Client: The target is a PAS domain-containing protein from Alphaproteobacteria, possibly just one domain of it: MDLPLPLIPHLVVIDVVGSPMDFRCRFWGTWHVQFHGYDQTNKLVSELDPPPYSELLSQQYKHTIKMREPQLFVQRIPVKRDLWAITELSRFPLSNDGETVTNILSVELPFGDTSEVHEYFSGPD

The starting binder is this nanobody: EVQLVESGGGLVQPGGSLRLSCAASGFTISSYRMAWFRQAPGKEREFVAESFNRDSTVYGASVVGRFTMSRDDSKNTVYLQMNSLRAEDTAVYYCAATPSSSRSFDYDYWGQGTLVTVSS

Structure prediction before any mutation:
């Protein structure tokens, strides 16, 4: 799958690994580092903190595997006390043989007025 | 005892809107994943939407952009706002729930369903 260059910073790629099923981050795009403040590259989802975050990601990845087609998630993300941004997160299940999902690609984009998000990150708070 | 009770179904014309409700009792929805499924006659049950928590929701491809799921914690209720309805949306709609900590692909609790008919 070819992604437009402007979307690559918004990309996360995970490998489906292990028995029992787990997920390892292969690629954590630079937008995610800047927006979320951390880099998950090479980390296992089962080992992420806090546990509710680990559980949420695992559930979303497992859901995407079960559905075997692109899935759209809508998320509320705090950007400031009592101020939220909405993001859209598309997850794409990938298979080398058409049968077993081996990877999941995720692209996350702000869903709303980007000027509000820009003002937040540019402000003196 | 856990119960999920759907309501709001009915007859609507193509292009119309309906809002479904699923009132939960016996648990607090804030600690549960809540989902909507639908089943048309002669078809397998189809995933519609799931709220993982108050902040994260996933939609099935056939309804994305048209349906919106939401929660009202004060009423212990989830909603499905259905806009731009099509004949293909005709089905019995079911609410389902499982604890947020569940590692199962299945849901522990299901409602009885509410019928939505989209017909001119």
């Amino acid at each position: 799958m070819d992604l437009p260059l402007p979307l690559i910073p918004h990309l996360v790629v995970i490998d489906v690994v292990g028995s029992p099923m787990d997920f390892r981050c292969r690629f954590w795009g630079t937008w995610h580092v800047q927006f979320h403040g951390y880099d998950q590259t090479n980390k296992l989802v089962s080992e992420l903190d806090p546990p509710p975050y680990s559980e949420l990601l695992s559930q979303q990845y497992k859901h995407t595997i079960k559905m075997r087609e692109p899935q759209l998630f809508v998320q509320r993300i705090p950007v400031k006390r009592d101020l939220w941004a909405i993001t859209e997160l598309s997850r794409f299940p990938l298979s080398n043989d058409g049968e077993t999902v081996t990877n999941i690609l995720s692209v996350e984009l702000p869903f709303g007025d980007t000027s509000e998000v820009h003002e937040y990150f540019s402000g003196p708070d | 005892e856990v119960q999920l009770v759907e309501s709001g179904g009915g007859l609507v014309q193509p292009g119309g809107s309906l809002r479904l409700s699923c009132a939960a009792s016996g648990f607090t929805i804030s600690s549960y994943r809540m989902a909507w499924f639908r089943q048309a006659p002669g078809k397998e049950r189809e995933f519609v939407a799931e709220s993982f928590n108050r902040d994260s929701t996933v939609y099935g491809a056939s309804v994305v952009g048209r349906f919106t799921m939401s929660r009202d914690d004060s009423k212990n209720t989830v909603y499905l706002q259905m806009n731009s309805l099509r004949a293909e949306d005709t089905a019995v709609y079911y609410c389902a729930a499982t604890p947020s900590s569940s590692r199962s692909f299945d849901y522990d609790y299901w409602g009885q369903g509410t019928l939505v008919t989209v017909s001119s």

How does it sit?

Consultant: Every structure and change in binding here is predicted, not measured. Numbering runs sequentially along each chain, with no antibody scheme.

The binder's CDR2 loop lies along a target strand, with Asp55, Thr57 and Tyr59 making backbone hydrogen bonds to target Arg76, Val74 and Leu72. Binder Phe52, Ser56 and Val58 face a patch formed by target Phe73 and a helix carrying Leu56, Gln59, Gln60 and His63. CDR3 meets that helix at Gln59, Lys62 and Lys66, while framework Phe47 covers target His63 and Met67.

Client: How is the favorability of binding affected by mutating binder Arg33 to Val, Phe52 to Tyr and Ser102 to Thr?

Consultant: It is predicted to fall sharply, and no reliable complex emerges. Originally, Arg33 in CDR1 rests on target Gln59, Ser102 grazes it, and Phe52 nestles among target Leu56, Gln59, Gln60 and Phe73. An added hydroxyl may fit poorly there, but any of the mutations could be responsible.

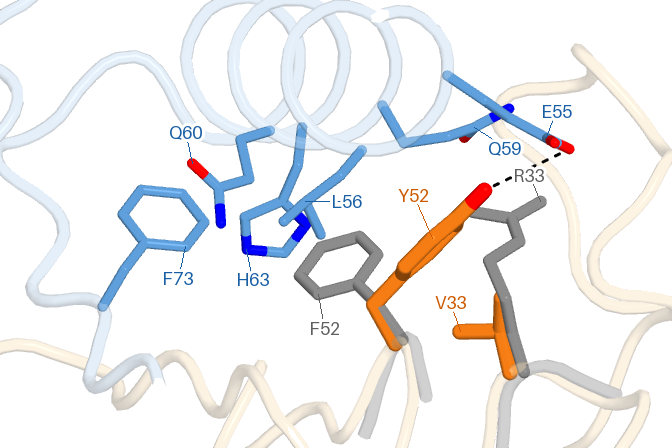
Phe52 to Tyr and Arg33 to Val near target Leu56, Gln59 and Phe73, with old side chains gray, new ones orange and target residues blue. Throughout, dashed lines are the polar contacts of just the one model drawn; the text counts only contacts that most of the models share.

Client: Which direction does binding move with Phe52 to Tyr, Thr57 to Ser and Phe105 to Tyr?

Consultant: Far downward in the prediction, again without a dependable placement. Thr57 normally pairs with target Val74, and Phe105 lies against target Lys62 and Lys66. Tyr52 is common to both candidates, which makes it a suspect without proving anything.

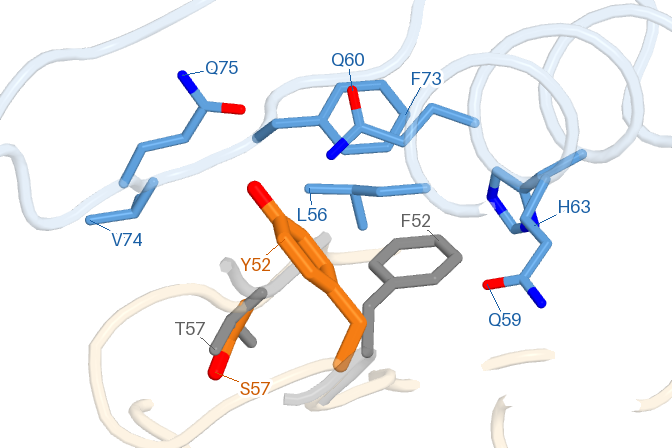
Phe52 to Tyr and Thr57 to Ser, laid onto the earlier design's pose, near target Leu56, Phe73 and Val74.

Client: Briefly: Thr57 to Asp and binding?

Consultant: It severely impairs predicted binding, leaving the binder's position uncertain. The bond to target Val74 uses backbone, which Asp also has, so contacts don't explain this. Threonine's branched side chain favors strand conformations and may be steadying the pairing here.

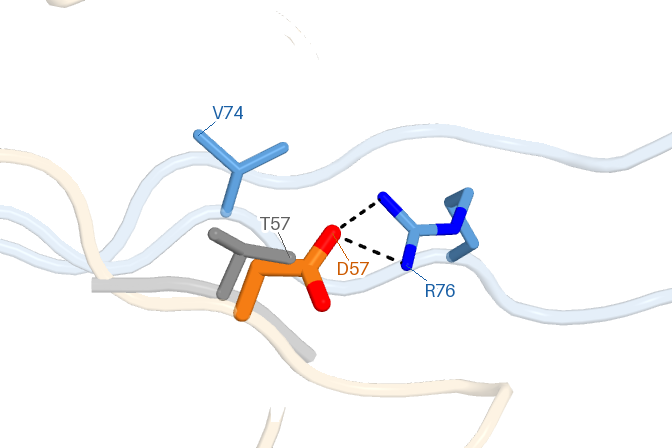
Thr57 to Asp beside target Val74 and Arg76.

Client: Would Ser56 to Leu strengthen the binder's grip?

Consultant: No, the modelled grip is much weaker, with no trustworthy pose. Ser56 touches target Leu56 and hydrogen-bonds to target Gln60. Leucine cannot make that side-chain bond and needs more room. The starting design remains the best so far.

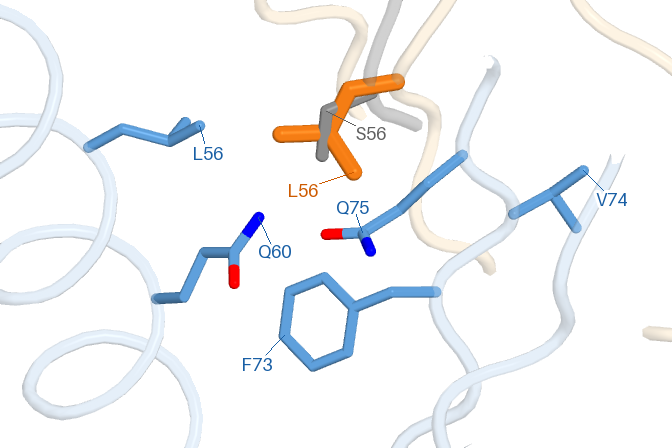
Ser56 to Leu, laid onto the earlier design's pose, near target Leu56, Gln60 and Phe73.

Client: What happens to the favorability of binding with Tyr59 to Phe and Arg103 to Glu?

Consultant: It goes up in the prediction, making this the best design so far. Phe59 keeps the backbone bond to target Leu72 and the contact with Val74, so the hydroxyl looks dispensable. In CDR3, Arg103 has no steady partner, whereas Glu103 forms a salt bridge with target Lys62. Binder Phe52 also reaches target His63, and binder Ser101 bonds to target Glu55. The new charge pairing is a plausible cause, though neither mutation is isolated.

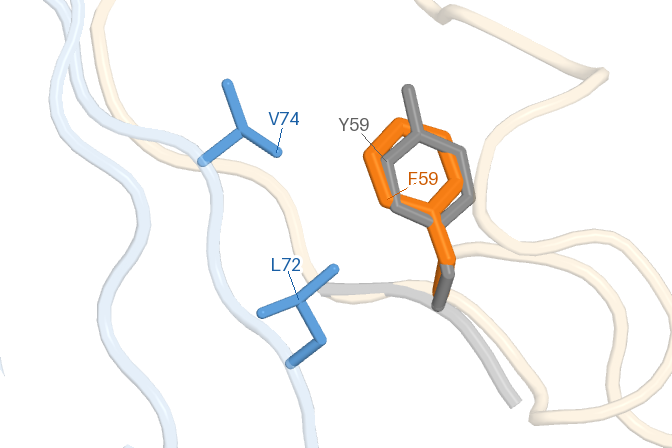
Tyr59 to Phe against target Leu72 and Val74.

Client: Which way does binding move with Phe105 to Val?

Consultant: Upward, by prediction, so Val105 joins the best design so far. Like the ring, it lies against target Lys62 and Lys66 and makes a backbone bond to Lys66. Binder Asp106 gains a salt bridge with Lys66, while Ser101 loses its bond to target Glu55. The smaller side chain may let the loop settle where that charge pair can form.

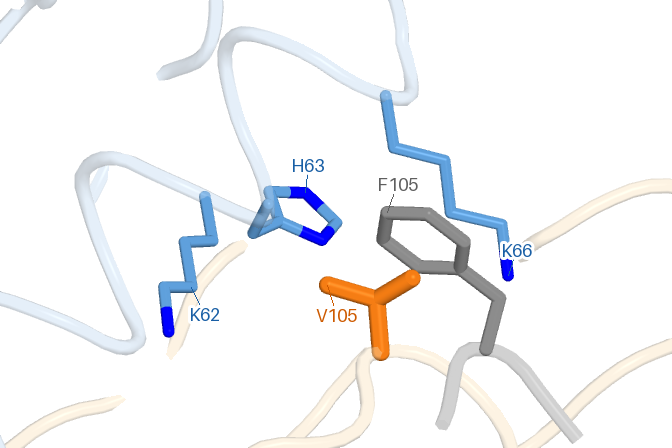
Phe105 to Val by target Lys62, His63 and Lys66.

Client: In brief: Phe59 to Tyr, Ser102 to Asp and Asp106 to Gly?

Consultant: They impair predicted binding. Tyr59 keeps the same strand contacts, and position 102 still only brushes target Gln59. Gly106 gives up the salt bridge to target Lys66 and may loosen the loop, making it the likeliest cause.

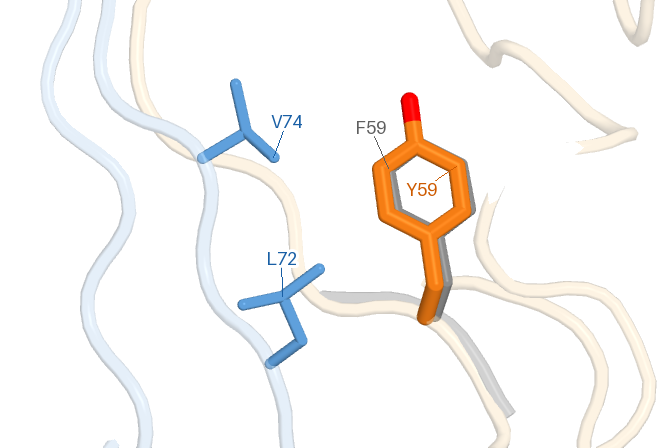
Phe59 to Tyr beside target Leu72 and Val74.

Client: Would Asp55 to Ala, Ser100 to Thr and Ser102 to Phe tighten the grip?

Consultant: No, they are expected to weaken it greatly. Ala55 retains the backbone bond to target Arg76 but loses the salt bridge and side-chain contact. Thr100 loses serine's backbone bond to target Gln59, and Phe102 finds no lasting partner. Both strand and helix contacts suffer, so the blame can't be assigned.

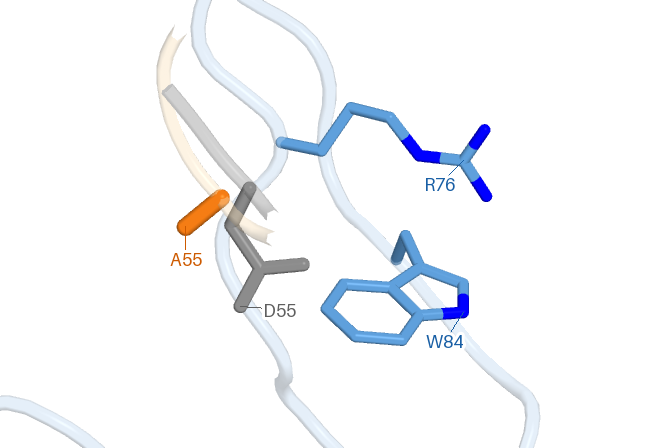
Asp55 to Ala near target Arg76 and Trp84.

Client: How does favorability respond to Phe52 to Ile, Asp55 to Val and Val58 to Asn?

Consultant: It drops steeply in the prediction, and the binder can't be placed with confidence. This removes the ring beside target Phe73 and the acid beside target Arg76, and puts a polar amide where Val58 covers target His63 and Phe73. Each could plausibly hurt.

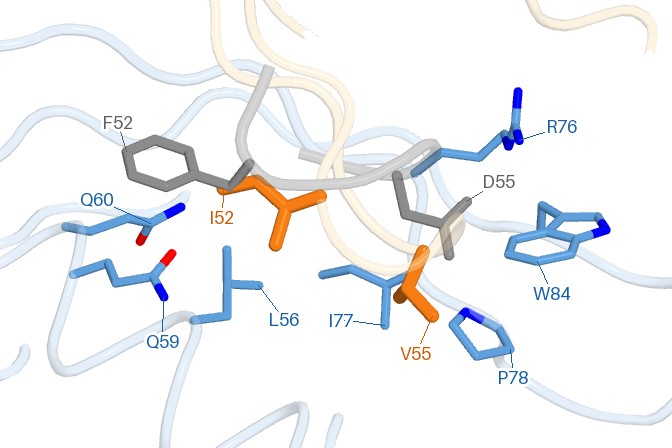
Asp55 to Val and Phe52 to Ile near target Arg76, Leu56 and Gln60.

Client: Where does binding go with Ser56 to Leu, now that Phe59, Glu103 and Val105 are present?

Consultant: Far downward, as modelled. The leucine reaches target Leu56, Gln60, Phe73 and Gln75, and binder Val58 picks up target Gln71. But serine's hydrogen bond to Gln60 disappears, binder Phe52 loses Gln60, and binder Arg33 loses target Gln59. I infer that leucine and the neighboring ring compete for space.

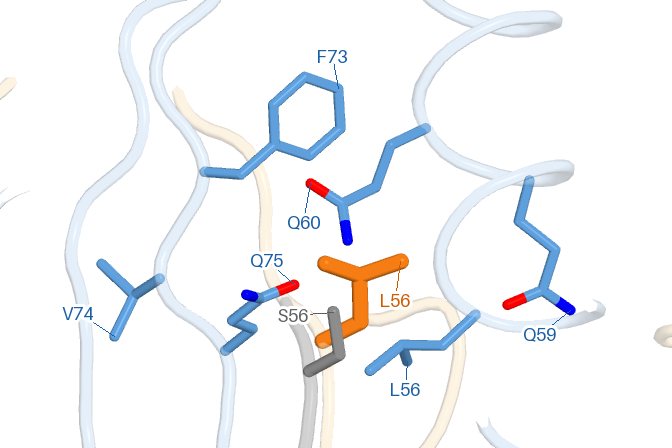
Ser56 to Leu among target Leu56, Gln60, Phe73 and Gln75.

Client: Briefly: Phe52 to Met with Thr57 to Asp?

Consultant: Essentially no predicted effect, so they aren't kept. Met52 covers target Leu56, Gln59, Gln60 and Phe73 as the ring does. Asp57 holds the backbone bond to target Val74 and adds a salt bridge to Arg76, while binder Arg33 leaves target Gln59. Asp57 is evidently tolerated in this setting, unlike in the starting design.

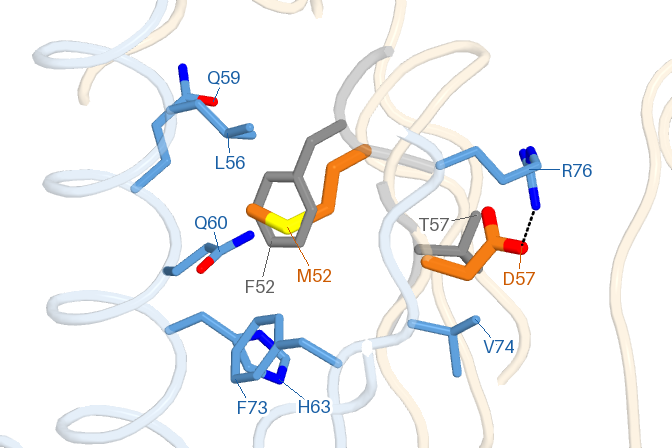
Phe52 to Met and Thr57 to Asp near target Leu56, Phe73, Val74 and Arg76.

Client: Would Glu50 to Gln, Phe59 to Asn and Ser100 to Lys strengthen the hold?

Consultant: No, the computed hold weakens. Gln50 in CDR2 turns a glancing contact with target His63 into a hydrogen bond, Lys100 keeps the backbone bond to target Gln59, and binder Ser101 regains target Glu55. However, Asn59 loses both the backbone bond to target Leu72 and the contact with Val74. That loosened strand pairing probably outweighs the gains.

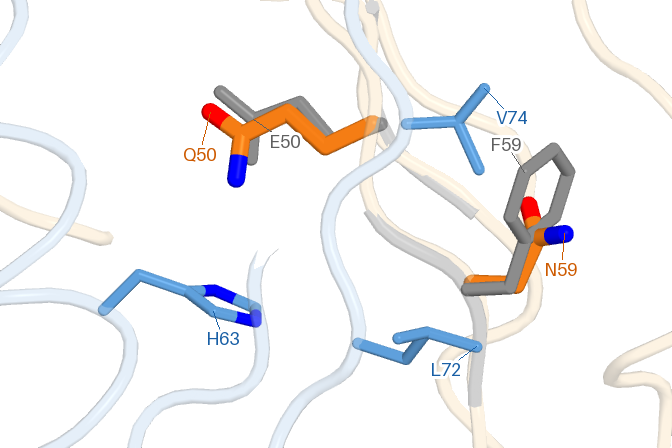
Phe59 to Asn and Glu50 to Gln near target His63, Leu72 and Val74.

Client: How is favorability affected by Phe52 to Met, Ser56 to Leu and Thr57 to Asp together?

Consultant: It is predicted to rise, and all three enter the best design so far. Met52 keeps the ring's partners, including target Gln60. Binder Leu56 trades serine's hydrogen bond for contact with target Leu56, Gln60, Phe73 and Gln75. Asp57 keeps its backbone bond to target Val74, without the Arg76 salt bridge, and binder Arg33 again leaves target Gln59.

Since Met52 and Asp57 alone are neutral, leucine makes the difference, yet it is harmful without them. Flexible methionine may yield room that a rigid ring cannot, though Asp57 could also contribute.

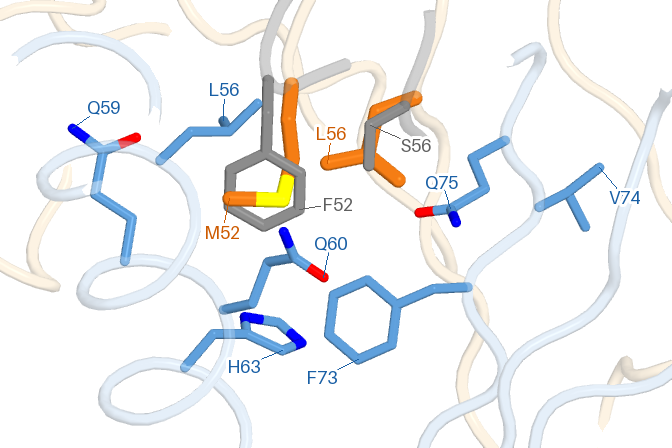
Phe52 to Met and Ser56 to Leu among target Leu56, Gln60, Phe73 and Gln75.

Client: Which direction does binding take with Asp57 to Gln and Val58 to Pro?

Consultant: Steeply downward in the prediction, with no credible complex. Asp57 pairs with target Val74, and Val58 rests on target His63 and Phe73. Proline restricts the backbone and could distort the paired strand, although Gln57 may share the blame.

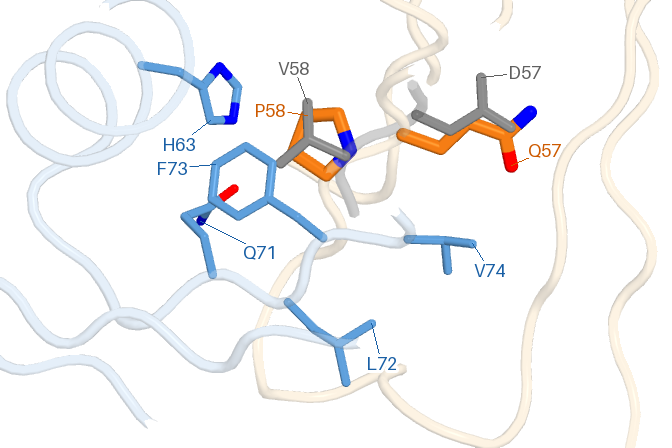
Val58 to Pro and Asp57 to Gln near target His63, Phe73 and Val74.

Client: In short: Met52 to Tyr with Asp57 to Trp?

Consultant: They badly impair predicted binding, and the pose becomes unreliable. Tyrosine puts a rigid ring back beside target Gln60 and Phe73, while tryptophan adds bulk where the binder pairs with target Val74. Crowding is plausible. Every Tyr52 candidate fares poorly, but always alongside other mutations.

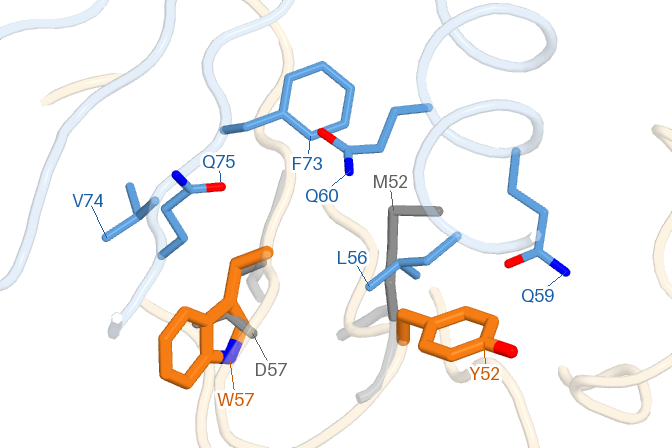
Met52 to Tyr and Asp57 to Trp, laid onto the earlier design's pose, near target Gln60, Phe73 and Val74.

Client: Would Phe59 to Tyr, Glu103 to Arg and Val105 to Asp firm up the grip?

Consultant: No, predicted binding stays roughly where it is, and they aren't kept. Tyr59 preserves the strand contacts. Glu103 by now only skims target Lys62, and Arg103 instead forms a salt bridge with target Glu55. Asp105 keeps its backbone bond and contact with target Lys66 but loses Lys62. These positions seem adaptable, though gains and losses may cancel.

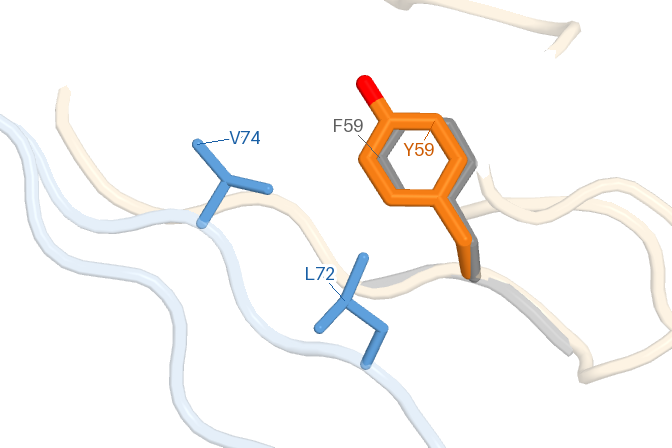
Phe59 to Tyr next to target Leu72 and Val74.

Client: What do binder Leu56 to Met and Phe59 to Leu do to favorability?

Consultant: It goes down greatly in the prediction. Met56 touches the same target residues as leucine, while Leu59 keeps the backbone bond to target Leu72 but loses Val74. New bonds from binder Arg54 and Asp57 to target Arg76 don't compensate. As with Asn59, losing the ring may be costly, but Met56 can't be cleared.

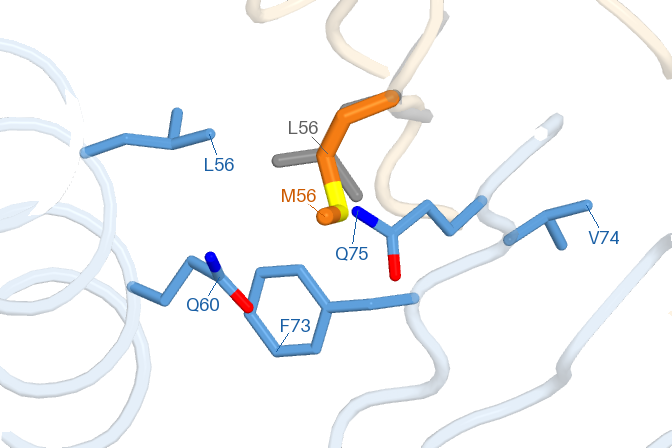
Binder Leu56 to Met among target Leu56, Gln60, Phe73 and Gln75.

Client: Which way does binding go with Asp57 to Ile?

Consultant: Far downward, as computed. The backbone bond to target Val74 survives, but binder Arg54 now sits near the like-charged target Arg76. The acid may have been buffering that repulsion, though Thr57 also manages without a charge. Strand preference alone can't explain this position, since isoleucine favors strands too.

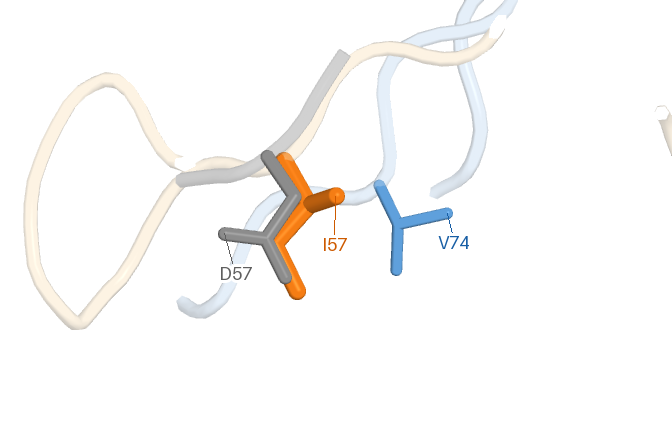
Asp57 to Ile beside target Val74.

Client: Which design is best overall?

Consultant: The one carrying Met52, Leu56, Asp57, Phe59, Glu103 and Val105. It is predicted to bind far better than the start, with a confidently modelled interface: EVQLVESGGGLVQPGGSLRLSCAASGFTISSYRMAWFRQAPGKEREFVAESMNRDLDVFGASVVGRFTMSRDDSKNTVYLQMNSLRAEDTAVYYCAATPSSSESVDYDYWGQGTLVTVSS

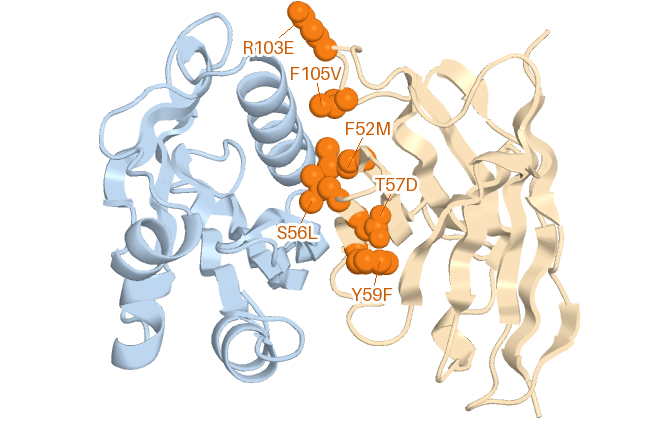
The whole final complex, with the target pale blue, the binder pale orange and side chains that differ from the start as orange spheres.

Client: What does this target want from a binder?

Consultant: The predictions favor CDR2 backbone pairing through binder positions 55, 57 and 59 with target Arg76, Val74 and Leu72. They favor an acid at 55 and an aromatic ring at 59, either Phe or Tyr, over Val74.

Around target Leu56 and Phe73, they favor nonpolar side chains that fit together: flexible Met52 with Leu56, accompanied by Asp57. Binder Val58 and framework Phe47 cover target His63, and framework Val64 meets target Leu72 and His118. In CDR3, the favored arrangement has Ser100 and Ser102 bonding to target Gln59, compact Val105 against the lysines, and acidic Asp106 paired with target Lys66.

They disfavor Leu56 in the Phe52 and Thr57 setting, Ile57, and Asp57 alone in the starting design. With less certainty, because these come in combinations, avoid Tyr52, Pro58, a nonaromatic residue at 59, and removing the acids at 55 or 106.